Interviewer: An aspartate sits in the middle of three consecutive acidic residues on a loop of our target, a DUF1871 family protein from Clostridium. The binder is an antibody Fv.

The target sequence is: MEDRNGRINLIKVQKIINDWDPIGLMKHAPDDEYESEIIQIIHKLLDTDTVEELAKIIRDIFVQAFGEDMFCKTIEECMVVARNIMK

The starting design is: VH: DVQLVESGGGLVQPGGSRKLSCAASGFTFSSHAMHWVRQAPEMGLEWVAYISPVLGEQYYGDTVKGRFTISRDNPKNTLFLQMTSLRSEDTAMYYCAREAKRERRVARVFDYWGQGTSVTVSS VL: NIMLTQSPSSLAVSAGERVTMSCKSTQSLQFNDLPINLLAWYQQKPGQSPKLLIYWASKRYSGVPDRFTGSGSGTDFTLTINSVQPEDLAVYYCHQDYEGFTFGGGTKLEIK

Modelled complex:
């Protein structure tokens, strides 16, 4: 587990991603559906300086996990999510 | 070589308690959600509980909610099931099951199972 | 809660014959109008733990022989074994992960 600041970032990112629910998993299953993607985002966040950079990382993580046929969110939508994470 | 080995079963009286263990090897334990699934001869397979890989979030089947607690010790590659207030209908073979990684898209399927440990609840 | 009903409860066939078995769900298992159904099939041989055969209704898990075919969508699913082998003696369970986790009651396959 990360230090205390890492735990706060984890809780924040978890809430943002679960509320976003970009695949539609949350209406079918328990709240941990995006745990793997959330952990990857937090790991990459340590080396990420800009909202644009994080938005591309988020897109790539979800495309890798679910494919382009399931992950249909635009880069602009990923930018909104990234901005919320980096606030 | 993935291996899951359950232990801690046995005979227990109604209302009693028992803690099952599952020792995992041959894979990165902390990368997988882990499940307990039980099998009674006349009731078939029943999903019991799971715990998320790292955050330890827990979810339970309706028949065991409030009586069973799933936990994991990632440094020791061990999964646990604490059972309390045991009833005769809890008599079953208890399997430890590994959830396949989510790169199988949205499927939550059990790609490796242990051989099971038997729990018998009898007066 | 989603219930899965398997039929028949048991059947016996000769080696080399084609076998089909059914799994019916009380709710659609189709994910978000995509050609993805959250149904799996497991094989349990005598004295062994279950093994994953099929996921997404029709995708064979790694190492599963191609004589095993899953089909169906929505609420109706079928497992087919095109040319049954003696080692296919088992109970076959369907399973859904659409909402919670539920197994069917099983279909026991015996070889005459």

How do they meet?

Designer: Every structure and binding outcome here is computed, not measured. Binder residues carry HC or LC, for heavy or light chain, numbered sequentially along each; unlabelled residues are the target's. That aspartate is Asp32. HC CDR2 covers it and helical Glu35, HC CDR3 reaches Asp32, Glu33, Phe66 and Met70, and LC meets Ile23, Leu25, His28 and Met70. Each step is compared with the reference, the best design so far.

Interviewer: Step one is HC L55P/V106L. HC Leu55 packs against Leu10 and Glu35, its backbone hydrogen-bonding to Glu35, while HC Val106 touches Phe66 and Met70. Is this an upgrade?

Designer: No, a large predicted downgrade, with no dependable binding arrangement. Proline has no backbone NH to offer a carboxylate, which may matter, though the bulkier leucine could also contribute.

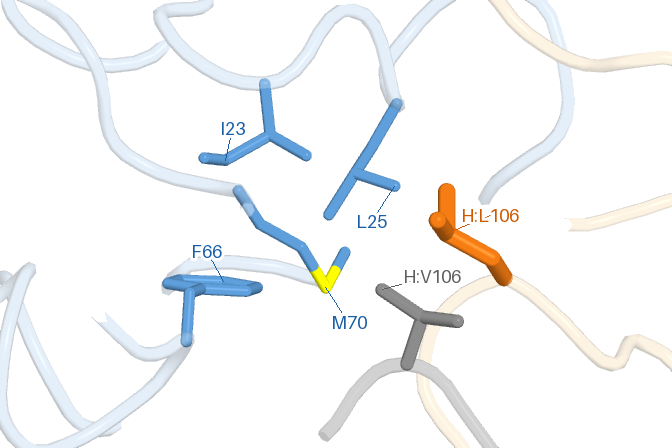
HC V106L near target Ile23, Leu25, Phe66 and Met70, with old side chains gray, new ones orange and target residues blue. Here and below, any dashes link polar atoms that lie close in one sampled model; the text goes by what most predictions agree on, which may be fewer bonds.

Interviewer: Next comes HC Y50T/R102K. HC Tyr50 lies against Pro30 and Asp32 and hydrogen-bonds to the latter; HC Arg102 has no lasting contact. Which way does affinity move?

Designer: It stays put in the prediction. Neither new residue holds on to the target, so the tyrosine's contacts appear dispensable here.

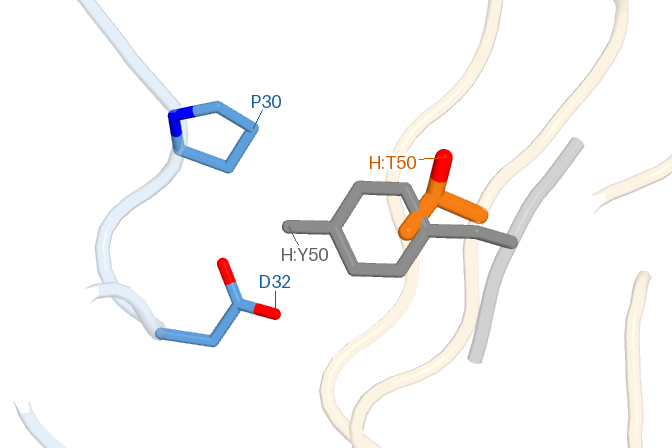
HC Y50T beside target Pro30 and Asp32.

Interviewer: In HC E103D/R108Y, HC Glu103 only grazes Ala65, and HC Arg108 forms salt bridges with Asp32 and Glu33. What happens to the strength of the complex?

Designer: The modelled complex weakens, and its geometry becomes uncertain. Removing a positive charge from that acidic pair is the likelier cause, although the substitutions aren't separated.

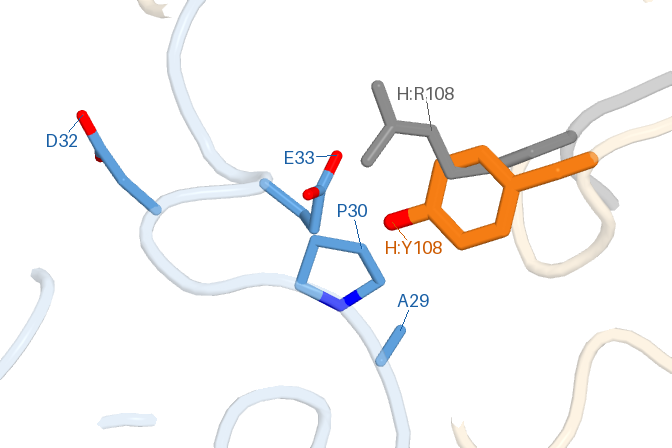
HC R108Y near target Pro30, Asp32 and Glu33.

Interviewer: LC F31L/W56F shrinks two aromatics. LC Phe31 rests on Ile23 and Leu25, and LC Trp56 on Met70. An upgrade?

Designer: More of a predicted sidegrade. LC Leu31 keeps only Leu25, and LC Phe56 loses Met70. Somewhat smaller hydrophobic groups seem tolerable.

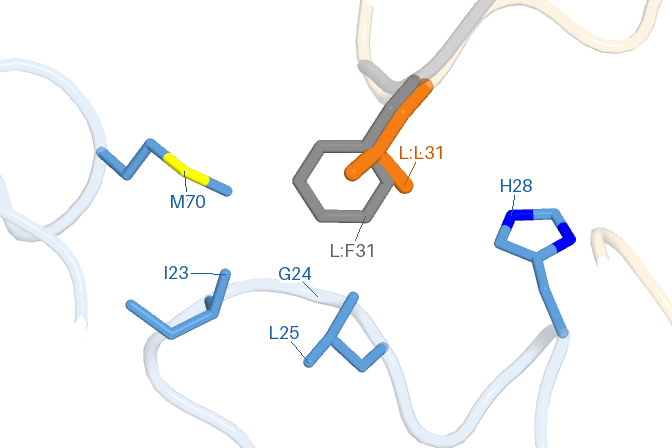
LC F31L near target Ile23, Leu25 and His28.

Interviewer: Now HC Y50A/S52I/L55Q with LC N32K. Besides the HC Tyr50 and HC Leu55 contacts, this involves HC Ser52, which touches Asp32 and hydrogen-bonds to Glu35, and LC Asn32, bonded to the Ile23 backbone. Where does affinity go?

Designer: Sharply downward, by prediction, and no reliable pose emerges. Isoleucine cannot replace serine's hydroxyl, and glutamine is a polar partner for Leu10, but any of the four could be responsible.

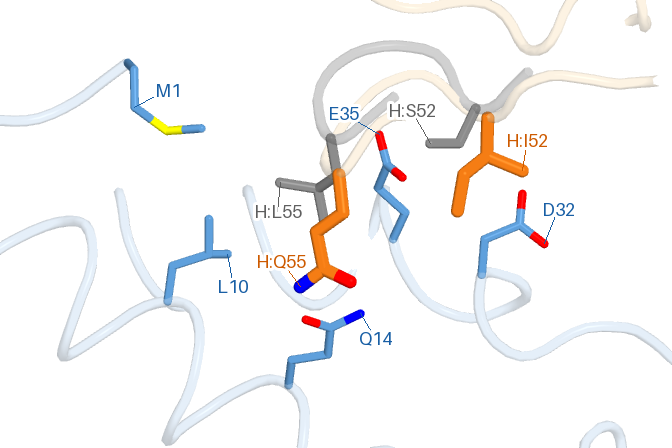
HC L55Q/S52I overlaid on the earlier pose, near target Leu10, Asp32 and Glu35.

Interviewer: HC S31D/R104V changes two residues with no persistent target contact. What does that do to the complex?

Designer: It is predicted to strengthen it, and this becomes the reference. Neither replacement engages the target, so the contacts don't explain the gain.

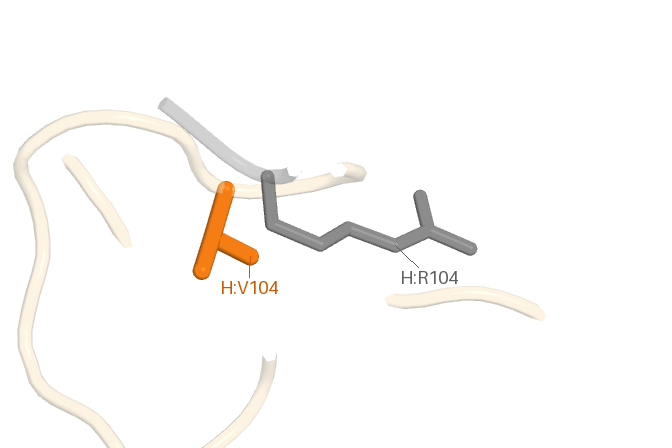
HC R104V, with no target residue close enough to draw.

Interviewer: Then HC S52M/Y59N with LC N32F/G100T. HC Ser52 bonds to Glu35 and LC Asn32 to Ile23; HC Tyr59 leans on Asp32, and LC Gly100 brushes His28. Is that an upgrade?

Designer: No, a steep computed downgrade, leaving the binder's placement unresolved. Two hydrogen-bonding side chains become larger and nonpolar, a plausible cost, though blame can't be assigned.

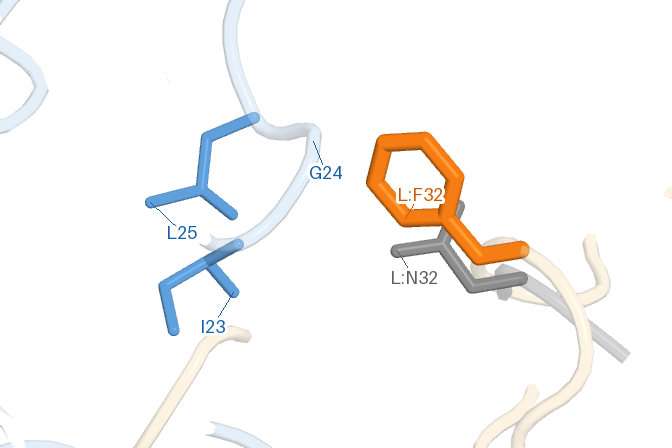
LC N32F overlaid on the earlier pose, near target Ile23, Gly24 and Leu25.

Interviewer: HC L55K with LC G100S alters the leucine against Leu10 and Glu35, and the glycine by His28. Which direction for affinity?

Designer: Far downward in the model, without a trustworthy pose. Lysine might seem a natural partner for Glu35, but I suspect that spot needs leucine's hydrophobic packing. The loss of glycine could matter too.

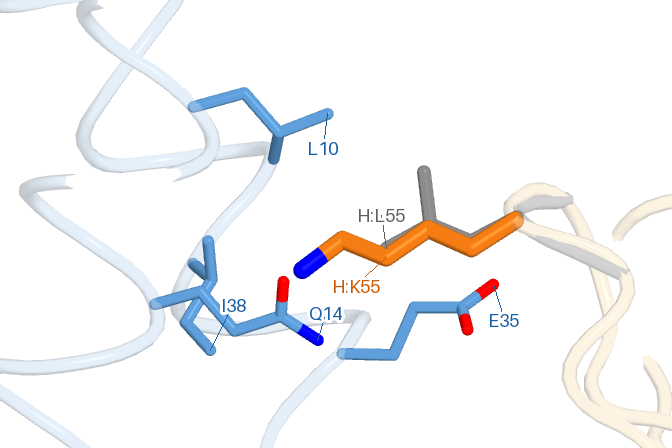
HC L55K overlaid on the earlier pose, near target Leu10, Gln14 and Glu35.

Interviewer: Consider HC V54I/R105W/V106L/R108T. HC Val54 touches Ile39 and bonds to Glu35 through its backbone. HC Arg105 now packs on Phe66 and Met70, bonds to the Phe66 backbone and pairs with Asp69. HC Val106 meets Leu25, Phe66 and Met70, and HC Arg108 holds Asp32 and Glu33. How does the complex fare?

Designer: It is predicted to weaken greatly, with no settled arrangement. Losing both arginines probably hurts against this acidic surface. HC V106L also recurs in a poor variant, though never alone.

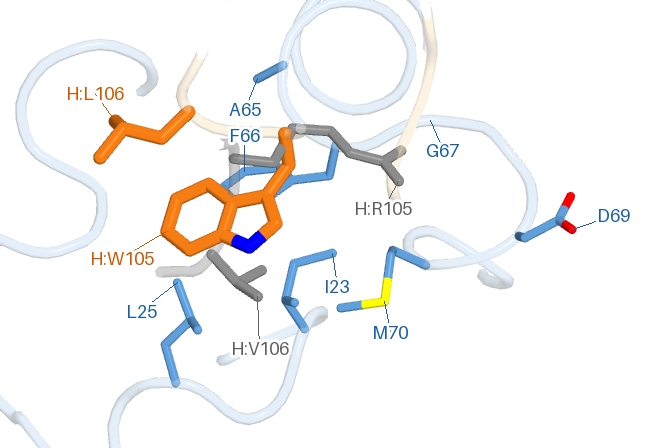
HC R105W/V106L near target Leu25, Phe66, Asp69 and Met70.

Interviewer: What about HC V54F/E57K/A107G with LC Y98S? HC Val54 meets Glu35 and Ile39, HC Glu57 hydrogen-bonds to Gln14, HC Ala107 has no steady partner, and the LC Tyr98 backbone bonds to His28. An upgrade?

Designer: Yes, a predicted upgrade, and all four carry forward. HC Phe54 keeps the backbone bond and spreads over Glu35, Ser36 and Ile39. HC Lys57 forms a salt bridge with Asp31, to which HC Tyr59 gains a hydrogen bond. HC Gly107 makes no contact, and LC Ser98 just skims His28. Broader helix coverage and better charge matching are both plausible reasons.

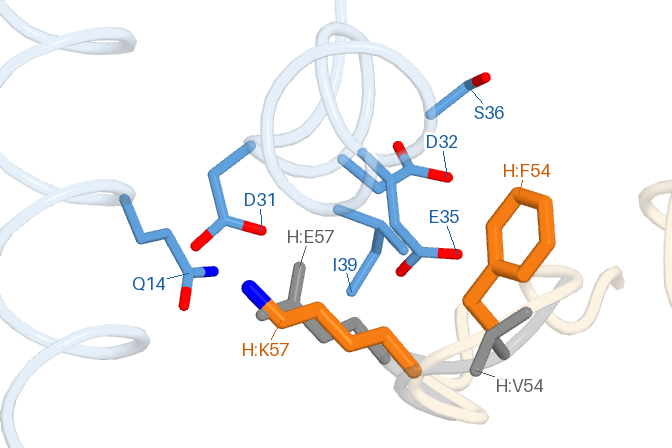
HC V54F/E57K near target Asp31, Glu35, Ser36 and Ile39.

Interviewer: Next is HC Y59K with LC W56Y. HC Tyr59 covers Pro30 and Asp32 and bonds to Asp31; LC Trp56 touches Met70. Where does affinity head?

Designer: Downward, according to the prediction. HC Lys59 keeps Pro30 and pairs with Asp31 but loses Asp32, and LC Tyr56 leaves Met70. HC Ser52 also stops packing on Asp32, and HC Arg105 on Met70. Apparently another salt bridge doesn't repay the lost packing.

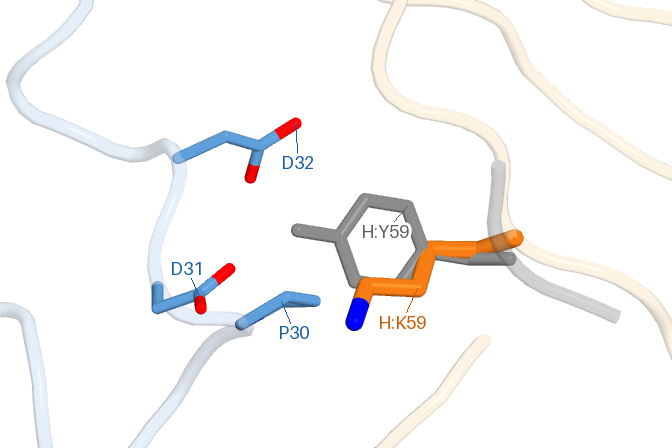
HC Y59K beside target Pro30, Asp31 and Asp32.

Interviewer: HC R105S with LC I36F changes the arginine spanning Phe66, Asp69 and Met70, and an isoleucine that hardly reaches Met70. What is the effect on strength?

Designer: Predicted binding weakens. HC Ser105 touches Phe66 and makes a backbone-to-backbone bond with Ala65, while LC Phe36 packs against Met70. Those contacts seem not to replace arginine's reach and its pairing with Asp69.

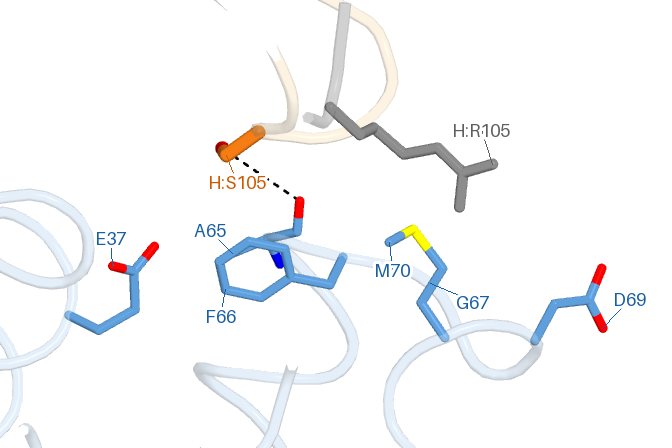
HC R105S near target Ala65, Phe66, Asp69 and Met70.

Interviewer: Take HC S52P/F54Y/L55F with LC S98R. The three HC residues surround Glu35, also reaching Asp32, Ser36, Ile39 and Leu10, while LC Ser98 skims His28. Is it an upgrade?

Designer: No, a large downgrade as modelled, despite new contacts. HC Phe55 adds Gln14 and Ile38, LC Arg98 packs on His28, and HC Arg108 and LC Phe101 reach Pro30. But HC Pro52 loses the Glu35 hydrogen bond, HC Tyr54 packs only on Ile39, and HC Lys57 lets go of Asp31. Those polar contacts may outweigh the added packing.

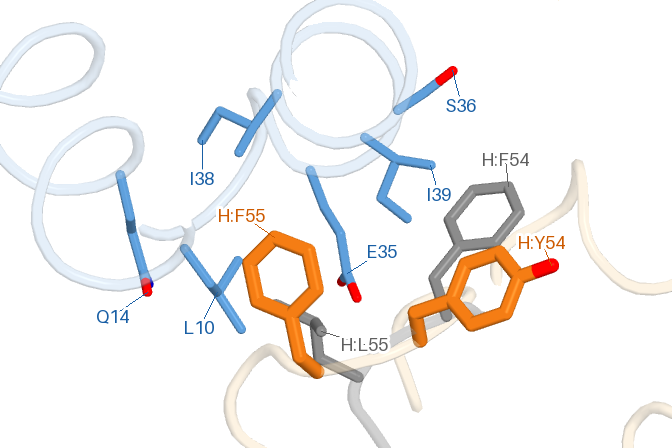
HC L55F/F54Y near target Leu10, Gln14, Glu35, Ile38 and Ile39.

Interviewer: LC L34K/L38F replaces two leucines, neither steadily touching the target in the reference. Which way does affinity move?

Designer: Upward in the prediction, making this the new reference. LC Phe38 packs against His28, while LC Lys34 has no regular partner. The gain comes even though HC Arg105 leaves Met70 and LC Asn32 loses its Ile23 bond. Aromatic contact with histidine is a reasonable explanation, but it isn't isolated.

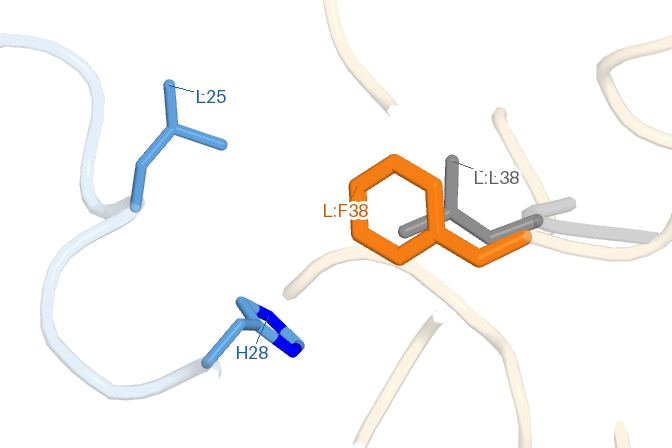
LC L38F near target Leu25 and His28.

Interviewer: Now HC R108N with LC F31A. The arginine bridges to Asp32 and Glu33, and the phenylalanine covers Ile23, Leu25 and His28. What happens to the complex?

Designer: It becomes much weaker, by computation. HC Asn108 only brushes Pro30, and LC Ala31 scarcely reaches Gly24 and His28. HC Arg102 picks up Glu33, Glu37 and Phe66, but HC Arg105 loses its bonds to Phe66 and Asp69. Giving up both charge pairing and hydrophobic cover probably explains it.

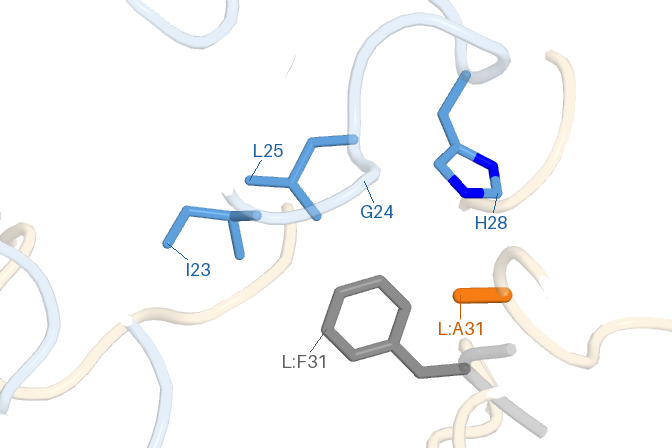
LC F31A near target Ile23, Gly24, Leu25 and His28.

Interviewer: HC F54Y with LC G100I changes the ring on Glu35, Ser36 and Ile39, and a glycine now grazing Ala29. An upgrade?

Designer: A predicted sidegrade. HC Tyr54 keeps the same contacts, so its hydroxyl seems to add little. LC Ile100 packs on Ala29 and bonds to it backbone to backbone, without evident benefit.

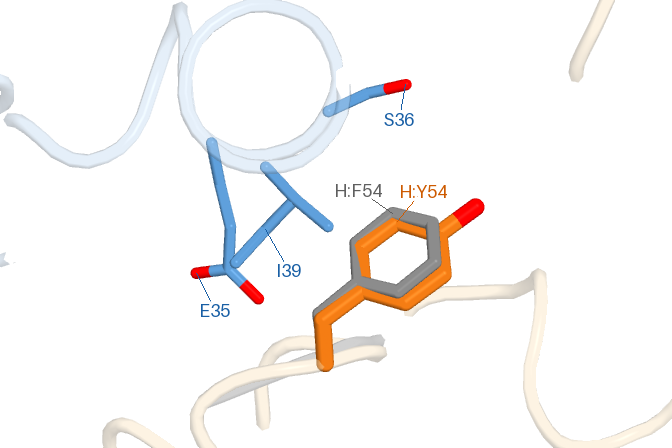
HC F54Y against target Glu35, Ser36 and Ile39.

Interviewer: HC F54Y, at that same helix patch, also comes with LC N32R, where the asparagine lightly touches Ile23 and Gly24. Where does affinity go?

Designer: Nowhere notable in the model. The tyrosine again matches phenylalanine, LC Arg32 restores a bond to the Ile23 backbone, and LC Lys34 bonds to the Asp69 backbone. These bonds may merely replace ones to water.

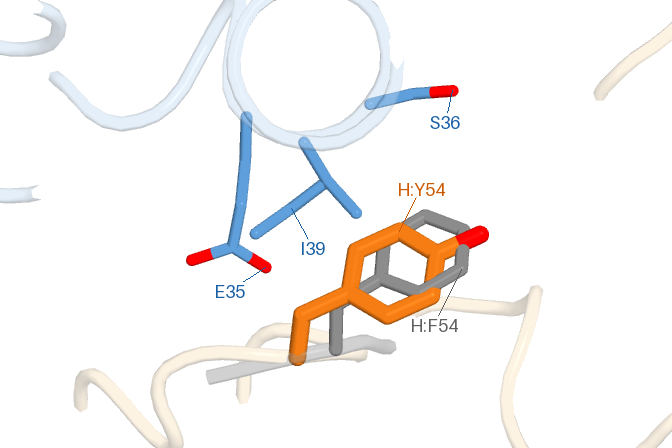
HC F54Y beside target Glu35, Ser36 and Ile39.

Interviewer: And HC Y50P/S52D? HC Tyr50 lies on Pro30 and bonds to Asp32, and HC Ser52 bonds to Glu35. What does it do to strength?

Designer: It weakens the predicted complex greatly, and the binder shifts. HC Pro50 makes no lasting contact. HC Asp52 touches Pro30 and Asp31, bonding to the latter's backbone but sitting near its negative charge. HC Pro53 meets Asp32, and HC Phe54 abandons Glu35 and Ser36 for Gln14 and Asp31. Charge repulsion is a likely factor, though proline may also distort the strand.

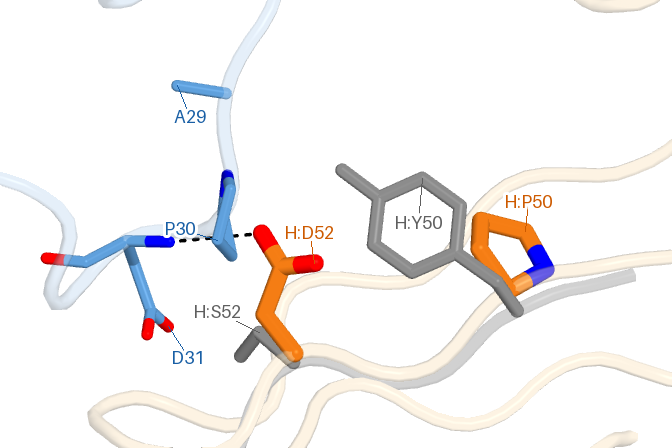
HC S52D/Y50P near target Ala29, Pro30 and Asp31, with the old binder overlaid on the new pose.

Interviewer: Which design comes out best overall?

Designer: The one combining HC S31D/V54F/E57K/R104V/A107G with LC L34K/L38F/Y98S. Its predicted binding is far better than the start's, with moderate confidence in the interface. Here LC Ser98 hydrogen-bonds to His28, while the HC Lys57 salt bridge is no longer evident.

Its sequence is: VH: DVQLVESGGGLVQPGGSRKLSCAASGFTFSDHAMHWVRQAPEMGLEWVAYISPFLGKQYYGDTVKGRFTISRDNPKNTLFLQMTSLRSEDTAMYYCAREAKREVRVGRVFDYWGQGTSVTVSS VL: NIMLTQSPSSLAVSAGERVTMSCKSTQSLQFNDKPINFLAWYQQKPGQSPKLLIYWASKRYSGVPDRFTGSGSGTDFTLTINSVQPEDLAVYYCHQDSEGFTFGGGTKLEIK

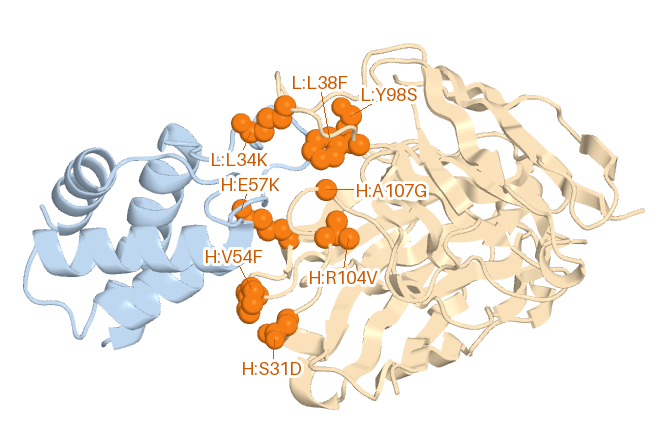
The whole final complex, with the target pale blue, the binder pale orange and side chains that differ from the start as orange spheres.

Interviewer: So what does this target want from a binder?

Designer: The predictions favor arginine at HC 108 for Asp32 and Glu33, and at HC 105 for Asp69 and Phe66. Around Glu35 they favor a small hydrogen-bonding serine at HC 52, phenylalanine or tyrosine at HC 54, and leucine at HC 55. The best design also has tyrosine at HC 59 over Pro30 and Asp32, valine at HC 106 against Leu25, Phe66 and Met70, a sizeable hydrophobe at LC 31, and phenylalanine at LC 38 on His28.

They disfavor removing those two arginines, replacing HC Ser52 or HC Leu55, and adding acid right beside Asp31. Extra contacts alone don't reliably improve predicted binding. Since substitutions always come in groups, each single-position preference remains an inference.